An antibody Fv against a Tessaracoccus cyclophilin-like protein

The starting design was an antibody Fv that sat across a short helix and neighbouring loops of a cyclophilin-like domain-containing protein from an unclassified Tessaracoccus. All structures and outcomes here were computed, and none was tested by experiment. Residues are numbered sequentially along each chain.

Target: MTLRFLTAFALTAVAATVSACSTAGGSEMTLDLSLNTTPAMVAQLPDTLSFSDRMGTAQVAQLPDALNVAGDPMTNYEPGDVGYSPVERSLVVFLTAGAGEAAADLVKVGRVDSGLGDLSNCVLDCEVALVSTVTPTVS

Starting design: VH: EVQLVESGGGLVQPGGSLRLSCAASGFTLSEHSLSWVRQAPGKGLEWVATIYGSKGVAYYLDSVKGRFTISRDSSKNTLYLQMNSLRAEDTAVYYCAPSPNSPLGYWGQGTLVTVSS VL: DIQMTQSPSSLSASVGDRVTITCKASQNTDNPVAWYQQKPGKAPKTLIYLTSILQTGVPSRFSGSGSGTDFTLTISSLQPEDFATYFCLQDSGESSTFGQGTKVEIK

Computed backbone of the complex, before any changes:
Amino acid sequence: MTLRFLTAFALTAVAATVSACSTAGGSEMTLDLSLNTTPAMVAQLPDTLSFSDRMGTAQVAQLPDALNVAGDPMTNYEPGDVGYSPVERSLVVFLTAGAGEAAADLVKVGRVDSGLGDLSNCVLDCEVALVSTVTPTVS
Amino acid sequence: EVQLVESGGGLVQPGGSLRLSCAASGFTLSEHSLSWVRQAPGKGLEWVATIYGSKGVAYYLDSVKGRFTISRDSSKNTLYLQMNSLRAEDTAVYYCAPSPNSPLGYWGQGTLVTVSS
Amino acid sequence: DIQMTQSPSSLSASVGDRVTITCKASQNTDNPVAWYQQKPGKAPKTLIYLTSILQTGVPSRFSGSGSGTDFTLTISSLQPEDFATYFCLQDSGESSTFGQGTKVEIK
Repeated sequence: MTLRFLTAFALTAVAATVSACSTAGGSEMTLDLSLNTTPAMVAQLPDTLSFSDRMGTAQVAQLPDALNVAGDPMTNYEPGDVGYSPVERSLVVFLTAGAGEAAADLVKVGRVDSGLGDLSNCVLDCEVALVSTVTPTVS
Repeated sequence: EVQLVESGGGLVQPGGSLRLSCAASGFTLSEHSLSWVRQAPGKGLEWVATIYGSKGVAYYLDSVKGRFTISRDSSKNTLYLQMNSLRAEDTAVYYCAPSPNSPLGYWGQGTLVTVSS
Repeated sequence: DIQMTQSPSSLSASVGDRVTITCKASQNTDNPVAWYQQKPGKAPKTLIYLTSILQTGVPSRFSGSGSGTDFTLTISSLQPEDFATYFCLQDSGESSTFGQGTKVEIK
């Protein structure tokens, strides 16, 4: 009568702390604004932006000074895409995918790297700190 | 009502110093990029310096680098130009203006700086 | 070393004329141009910023266009109050360079 003990020690360090969501104020966002931009343009951005919902499609923040962004108009968009509207002098952060009118006046300037989830619950005048912005290499 | 008002001009000897002020009202100066532009008597416009954005990065005309410093005081909503080692060729009316990318189209009325022995 | 060359240096035109002022950059930098109006003894006034955006309060007879090295200010129908000197400015986002100016005289 021989008892064999089989000890399988599975090394499962699942430290998947999925951040469920940040629901409170003090939102932070990291942007990659390297498309159709220059370092001087990105340096003009304030430390915080005030976003408001646009029909559930996007979050929009007006800038104090204009950016000189040039490029082809956007024809489609996906969640996290960032456009610039010269007409409105605004950054437009898309929450949904689509095409057509919502992108018609926009030039794509980059994407959200992090913080998009917190922004999706904004209705009006939500202040968001821009923690890090990726700038194009100076030429 | 948006206004920019320059002050601090005057007569100064070569090698002297002056500090120009530009008091802003009707908007928060530190949110915008602002410039100093000068005009010698009977001449065209010459850009002197710009301070950009909320971070306050500054750029200068080559001939004034090291002699002039653009700065601002957010608590007083005022832009400054500190001018040191002044030369006769610095004689001009000095204007305070929003940078060219600003929707603010208002210029100050200017302040005269005369550098003469 | 960007230089902005305006042409003409002066012009005379009648009320109602279409007036075109050009500004040429010494290099193609893709930087925008602004346009300013100055009357004698007065501070300059912004007409156009970012090459083609009309400043608030400026009449729609003024327009700006251009790209590369060639930029234009157009007055579609000259008015008596448009008698002034006009300057272009190219803004690199680090430095700025004015053109030499164009004096517009009526008649």

The heavy chain supplied most of the interface. Its CDR-H1 lay against target Pro64 and Asp65, while CDR-H2 met target Gln44, Pro46 and Asp47. In CDR-H3, heavy Asn101 and Ser102 made hydrogen bonds to target Gln44, Asp65 and Ala66. Light Pro32 and Leu50 rested on target Asn68, with the leucine also covering target Ala66. This design was the initial baseline.

The first variant put phenylalanine in place of light Ser92, a CDR-L3 residue with no consistent target contact. Predicted binding was essentially unchanged, and the serine stayed. The ring found no steady partner either, so its added surface probably went unused.

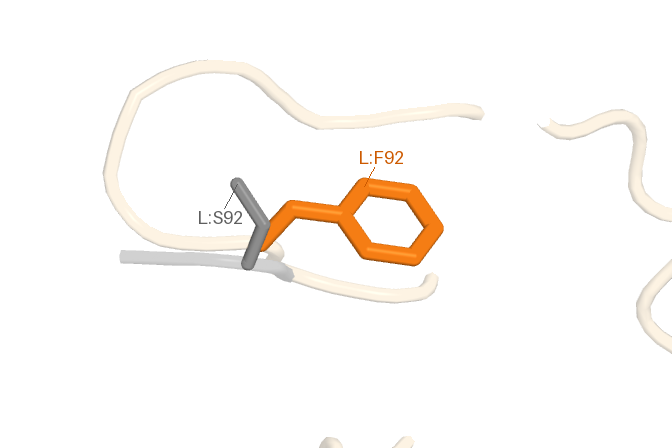
Phenylalanine in place of light Ser92, with the old side chain gray and the new one orange; target residues, blue in other close-ups, are too distant to appear. Each close-up shows one of several predicted models, with close polar atoms joined by dashes; some don't hold up in repeat predictions, and the text doesn't count them.

Glutamine was tried in place of heavy Pro103, which lay against target Arg89 from CDR-H3. The variant came out behind in the prediction and was dropped. It could not be placed reliably on the target, so any explanation is tentative, but proline's rigid ring may have helped to shape the loop.

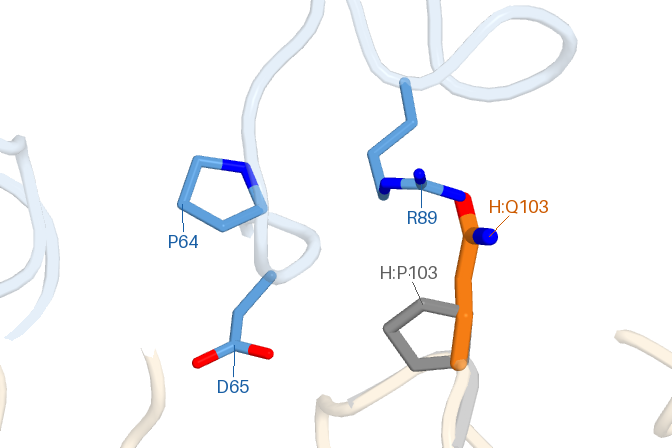
Glutamine in place of heavy Pro103, overlaid on the earlier pose beside target Pro64, Asp65 and Arg89.

Next came aspartate in place of heavy Glu31 in CDR-H1, together with methionine in place of light Asp30 in CDR-L1. The glutamate had rested on target Pro64, and light Asp30 had only grazed target Asn68. The prediction stayed about level, and neither replacement was kept. Heavy Asp31 still met target Pro64, light Met30 brushed target Ala70, and the backbone of light Asp91 gained a hydrogen bond to target Asn68. Exchanging one acid for another and altering a peripheral residue apparently amounted to little.

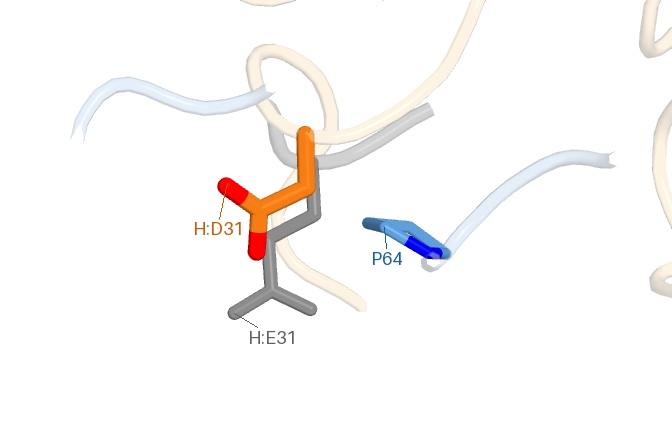
Aspartate in place of heavy Glu31, beside target Pro64.

Another variant combined tyrosine in place of heavy Gly53 in CDR-H2 with asparagine in place of light Gly93 in CDR-L3. The glycines had made glancing contact with the target helix, at Gln44 and Ala40 respectively. Predicted binding was far weaker, and the baseline stood. No dependable pose emerged. A bulky ring may have crowded CDR-H2, but the effects of the two replacements could not be separated.

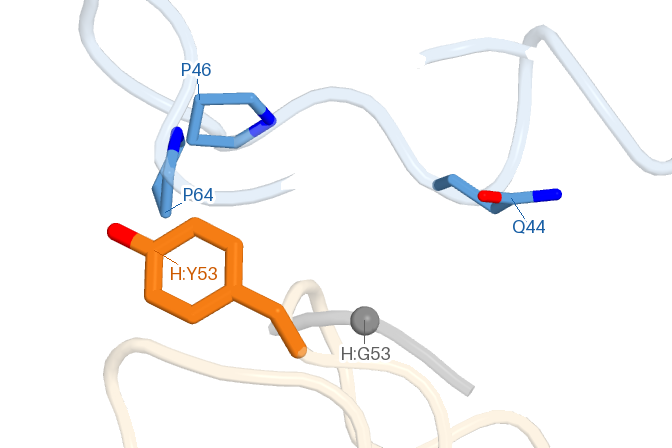
Tyrosine in place of heavy Gly53, with target Gln44, Pro46 and Pro64.

Leucine was then put in place of light Gly93, which lay just within reach of target Ala40. This was predicted to strengthen binding, and the variant became the baseline. The leucine settled against target Ala40, Met41 and Gln44, while heavy Ser54 gained a hydrogen bond to the backbone of target Asp47. The branched nonpolar side chain probably helped by covering a face of the helix that glycine had left open.

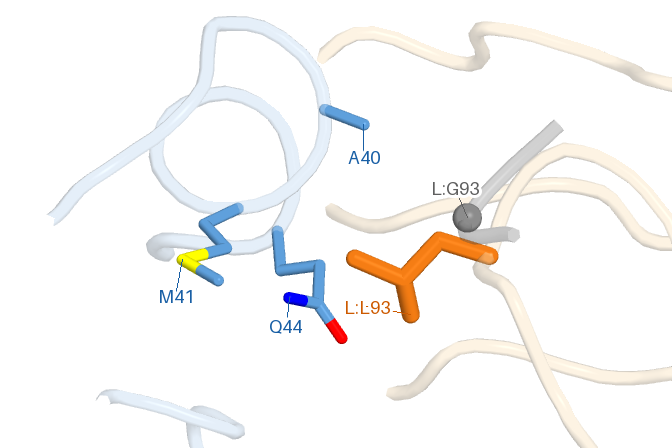
Leucine in place of light Gly93, with target Ala40, Met41 and Gln44.

In CDR-H1, isoleucine was introduced in place of heavy Ser33, whose backbone formed a hydrogen bond with target Asp65. The replacement was predicted to impair binding severely and was discarded. The variant's pose was uncertain, though a larger, beta-branched hydrocarbon would plausibly fit poorly beside the target's carboxylate.

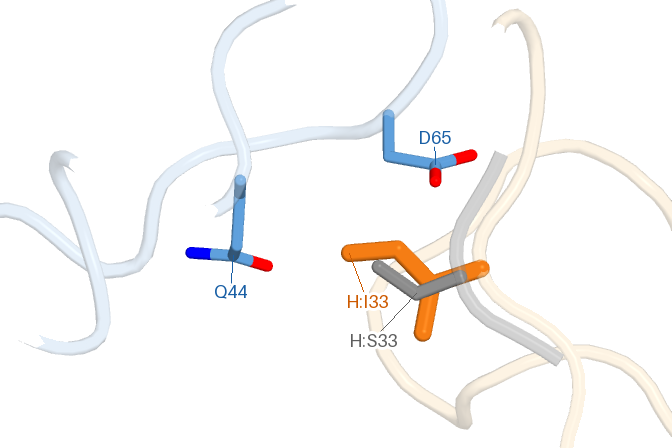
Isoleucine in place of heavy Ser33, overlaid on the earlier pose beside target Gln44 and Asp65.

Serine in place of light Asp30 removed a negative charge from a residue that skimmed target Asn68. It made no appreciable difference to predicted binding, so the baseline was retained. Serine touched the same target residue just as lightly, suggesting that this edge position contributed little.

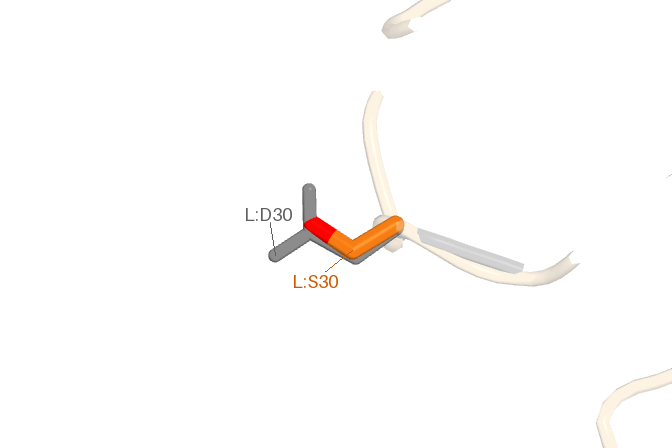
Serine in place of light Asp30, with no target residue near enough to be drawn.

The following variant carried phenylalanine in place of heavy Ser54 in CDR-H2. The serine had formed hydrogen bonds with the backbone of target Leu45 and with both the backbone and side chain of target Asp47. The variant came out ahead in the prediction and was adopted as the baseline. Phenylalanine lay against target Ala43, Leu130, Ser132 and Thr133, and its backbone paired with those of target Ala43 and Leu45. The backbones of heavy Gly53 and Lys55 gained hydrogen bonds to target Ala43 and Asp47 respectively, while heavy Asn101 lost one to target Ala66. Burial of the ring and closer backbone pairing likely outweighed the polar contacts given up.

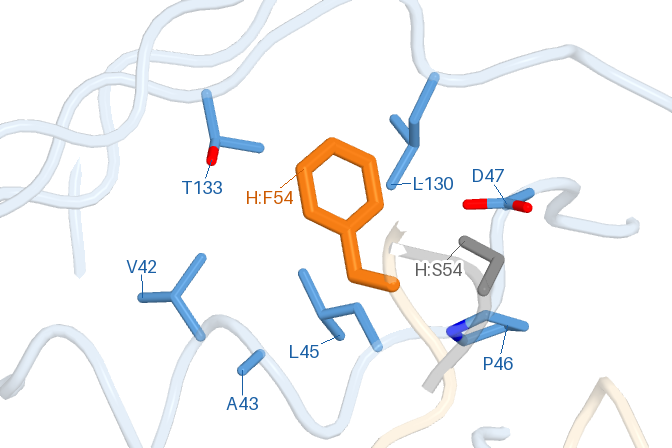
Phenylalanine in place of heavy Ser54, among target residues including Ala43, Leu45, Asp47, Leu130 and Thr133.

Lysine in place of heavy Glu31 was then paired with methionine in place of heavy Val57 in CDR-H2. The old residues had leaned on target Pro64 and Ala43 respectively. Together the replacements were predicted to improve binding, and both entered the baseline. The lysine lay along target Pro46 and formed a salt bridge with target Glu127, while the methionine remained on target Ala43. Heavy His32 and the backbone of heavy Ser33 lost their contacts with target Asp65. Reversing the charge near a target acid was a plausible source of the gain, although methionine may also have contributed.

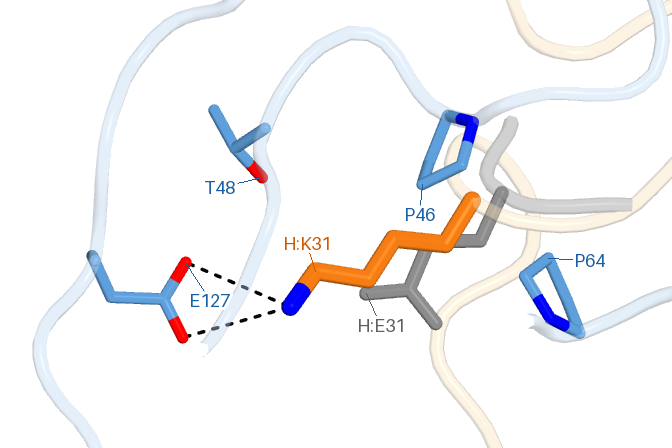
Lysine in place of heavy Glu31, with target Pro46, Thr48, Pro64 and Glu127.

Glutamate was tested in place of heavy Gly53, which by now shared a backbone hydrogen bond with target Ala43. This variant fell far behind in the prediction, and glycine was retained. No trustworthy pose was obtained. With the two backbones so close, there was probably little room for a side chain, especially one carrying a charge.

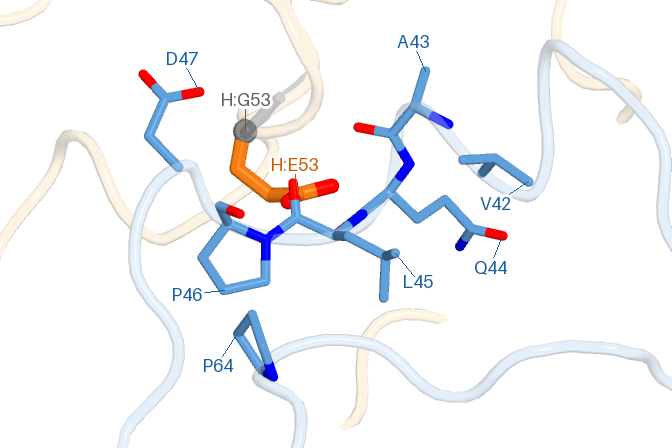
Glutamate in place of heavy Gly53, overlaid on the earlier pose beside target Val42 through Asp47 and Pro64.

A further variant had methionine in place of light Tyr49 and glycine in place of light Leu93. The tyrosine, a framework residue, had made marginal contact with target Ala66, whereas the leucine had covered target Ala40, Met41 and Gln44. The pair was predicted to diminish binding and was not carried forward. Methionine found no lasting contact, and glycine merely grazed target Ala40. Light Leu50 came off target Ala66, heavy Gly53 lost its bond to target Ala43, and contacts around target Asp65 rearranged. Uncovering the helix was a likely cost, but this variant alone could not apportion the loss.

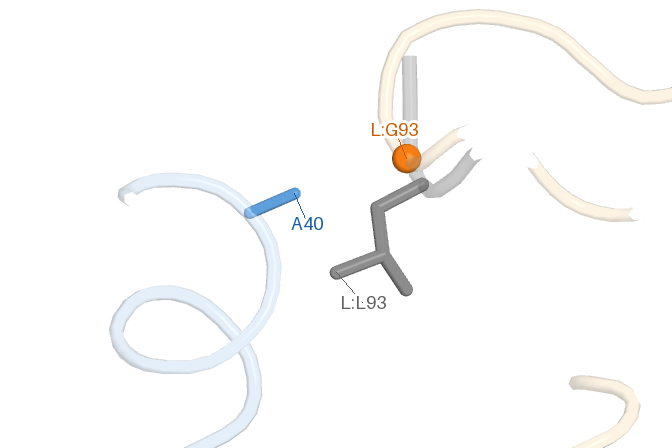
Glycine in place of light Leu93, beside target Ala40.

Two starting residues were then restored, glutamate in place of heavy Lys31 and serine in place of heavy Phe54. The lysine had reached target Pro46 and Glu127, and the ring had occupied the patch around target Ala43 and Leu130. Predicted binding was weaker, so the baseline held. Glutamate returned to target Pro64 and serine to target Asp47. CDR-H1 recovered its earlier contacts with target Asp65, but heavy Gly53 and Lys55 lost the hydrogen bonds made by their backbones. The recovered contacts apparently could not offset the combined loss of salt bridge, ring packing and backbone pairing.

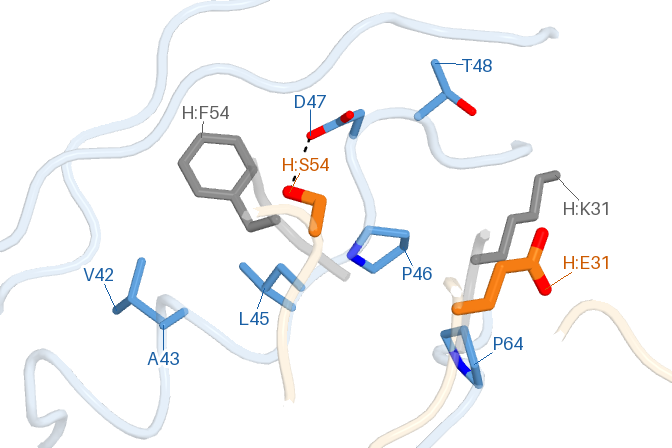
Serine in place of heavy Phe54 and glutamate in place of heavy Lys31, with target residues including Ala43, Pro46, Asp47 and Pro64.

Threonine was put in place of heavy Lys55, which bonded to target Asp47 through its backbone and to the backbone of target Val131 through its side chain. The replacement was predicted to weaken binding greatly and was set aside. The variant had no well-defined pose. Threonine was probably too short to reach target Val131, and its branching or lack of charge may also have unsettled CDR-H2 beside the acidic target Asp47.

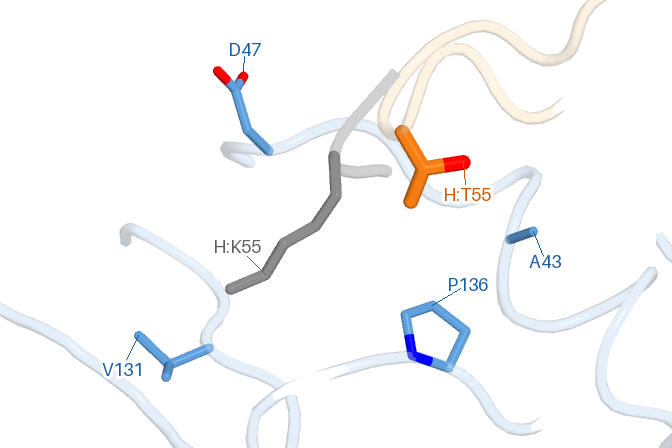
Threonine in place of heavy Lys55, with target Ala43, Asp47, Val131 and Pro136.

Glycine in place of light Leu93 was also examined alone, removing the side chain that sat on target Ala40, Met41 and Gln44. The variant came out behind in the prediction, and leucine stayed. Glycine kept only a faint contact with target Ala40. Elsewhere, heavy Lys31 met target Pro64, and heavy His32 regained target Asp65 as heavy Ser33 lost its side-chain bond there. The result supported the inference that leucine's packing on the helix still mattered after the heavy chain had changed.

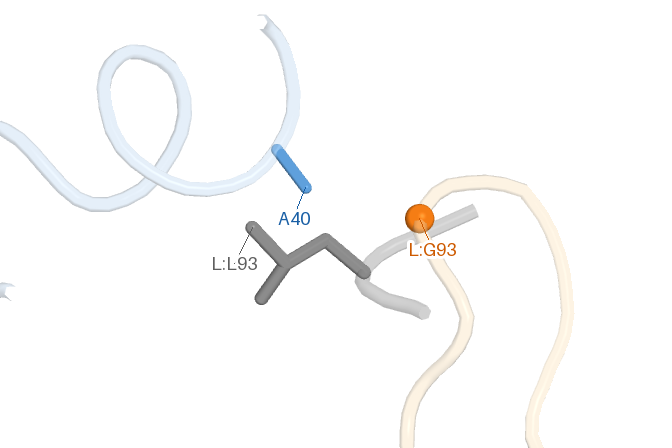
Glycine in place of light Leu93 as a single replacement, beside target Ala40.

The best design overall carried light Leu93 with heavy Lys31, Phe54 and Met57. It came out far ahead of the starting design in the prediction, and its interface was modelled with moderate confidence.

Final design: VH: EVQLVESGGGLVQPGGSLRLSCAASGFTLSKHSLSWVRQAPGKGLEWVATIYGFKGMAYYLDSVKGRFTISRDSSKNTLYLQMNSLRAEDTAVYYCAPSPNSPLGYWGQGTLVTVSS VL: DIQMTQSPSSLSASVGDRVTITCKASQNTDNPVAWYQQKPGKAPKTLIYLTSILQTGVPSRFSGSGSGTDFTLTISSLQPEDFATYFCLQDSLESSTFGQGTKVEIK

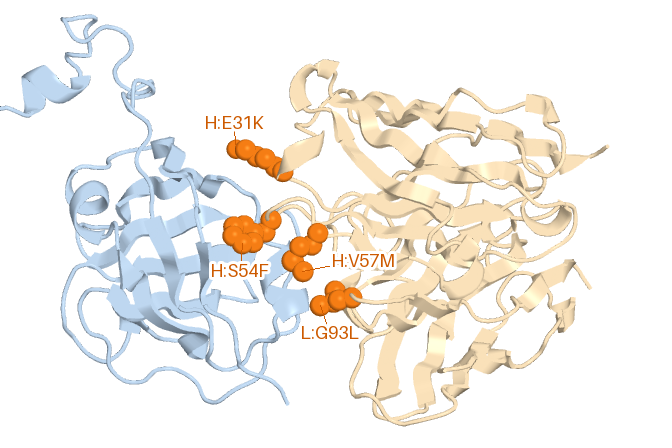
The whole final complex, with the target pale blue, the binder pale orange and the side chains that differ from the start as orange spheres.

Against this target, the predictions favored nonpolar packing on and beside the short helix, with a leucine at light 93 over target Ala40, Met41 and Gln44 and an aromatic ring at heavy 54 against target Ala43 and Leu130. They preferred the long, basic lysine to threonine at heavy 55. They also favored a positive charge at heavy 31 near target Glu127 together with methionine at heavy 57, though neither was tested alone. The rest of the interface included heavy Ser33 and Ser99 as small polar partners for target Asp65, heavy Asn101 paired with the backbone of target Ala66, and heavy Pro103 on target Arg89. Replacements at light 30 and 92 offered no predicted gain. The changes to avoid, by these predictions, were a large or charged side chain in place of heavy Gly53, nonpolar bulk in place of heavy Ser33, a flexible polar residue in place of heavy Pro103, and removal of the side chain at light 93.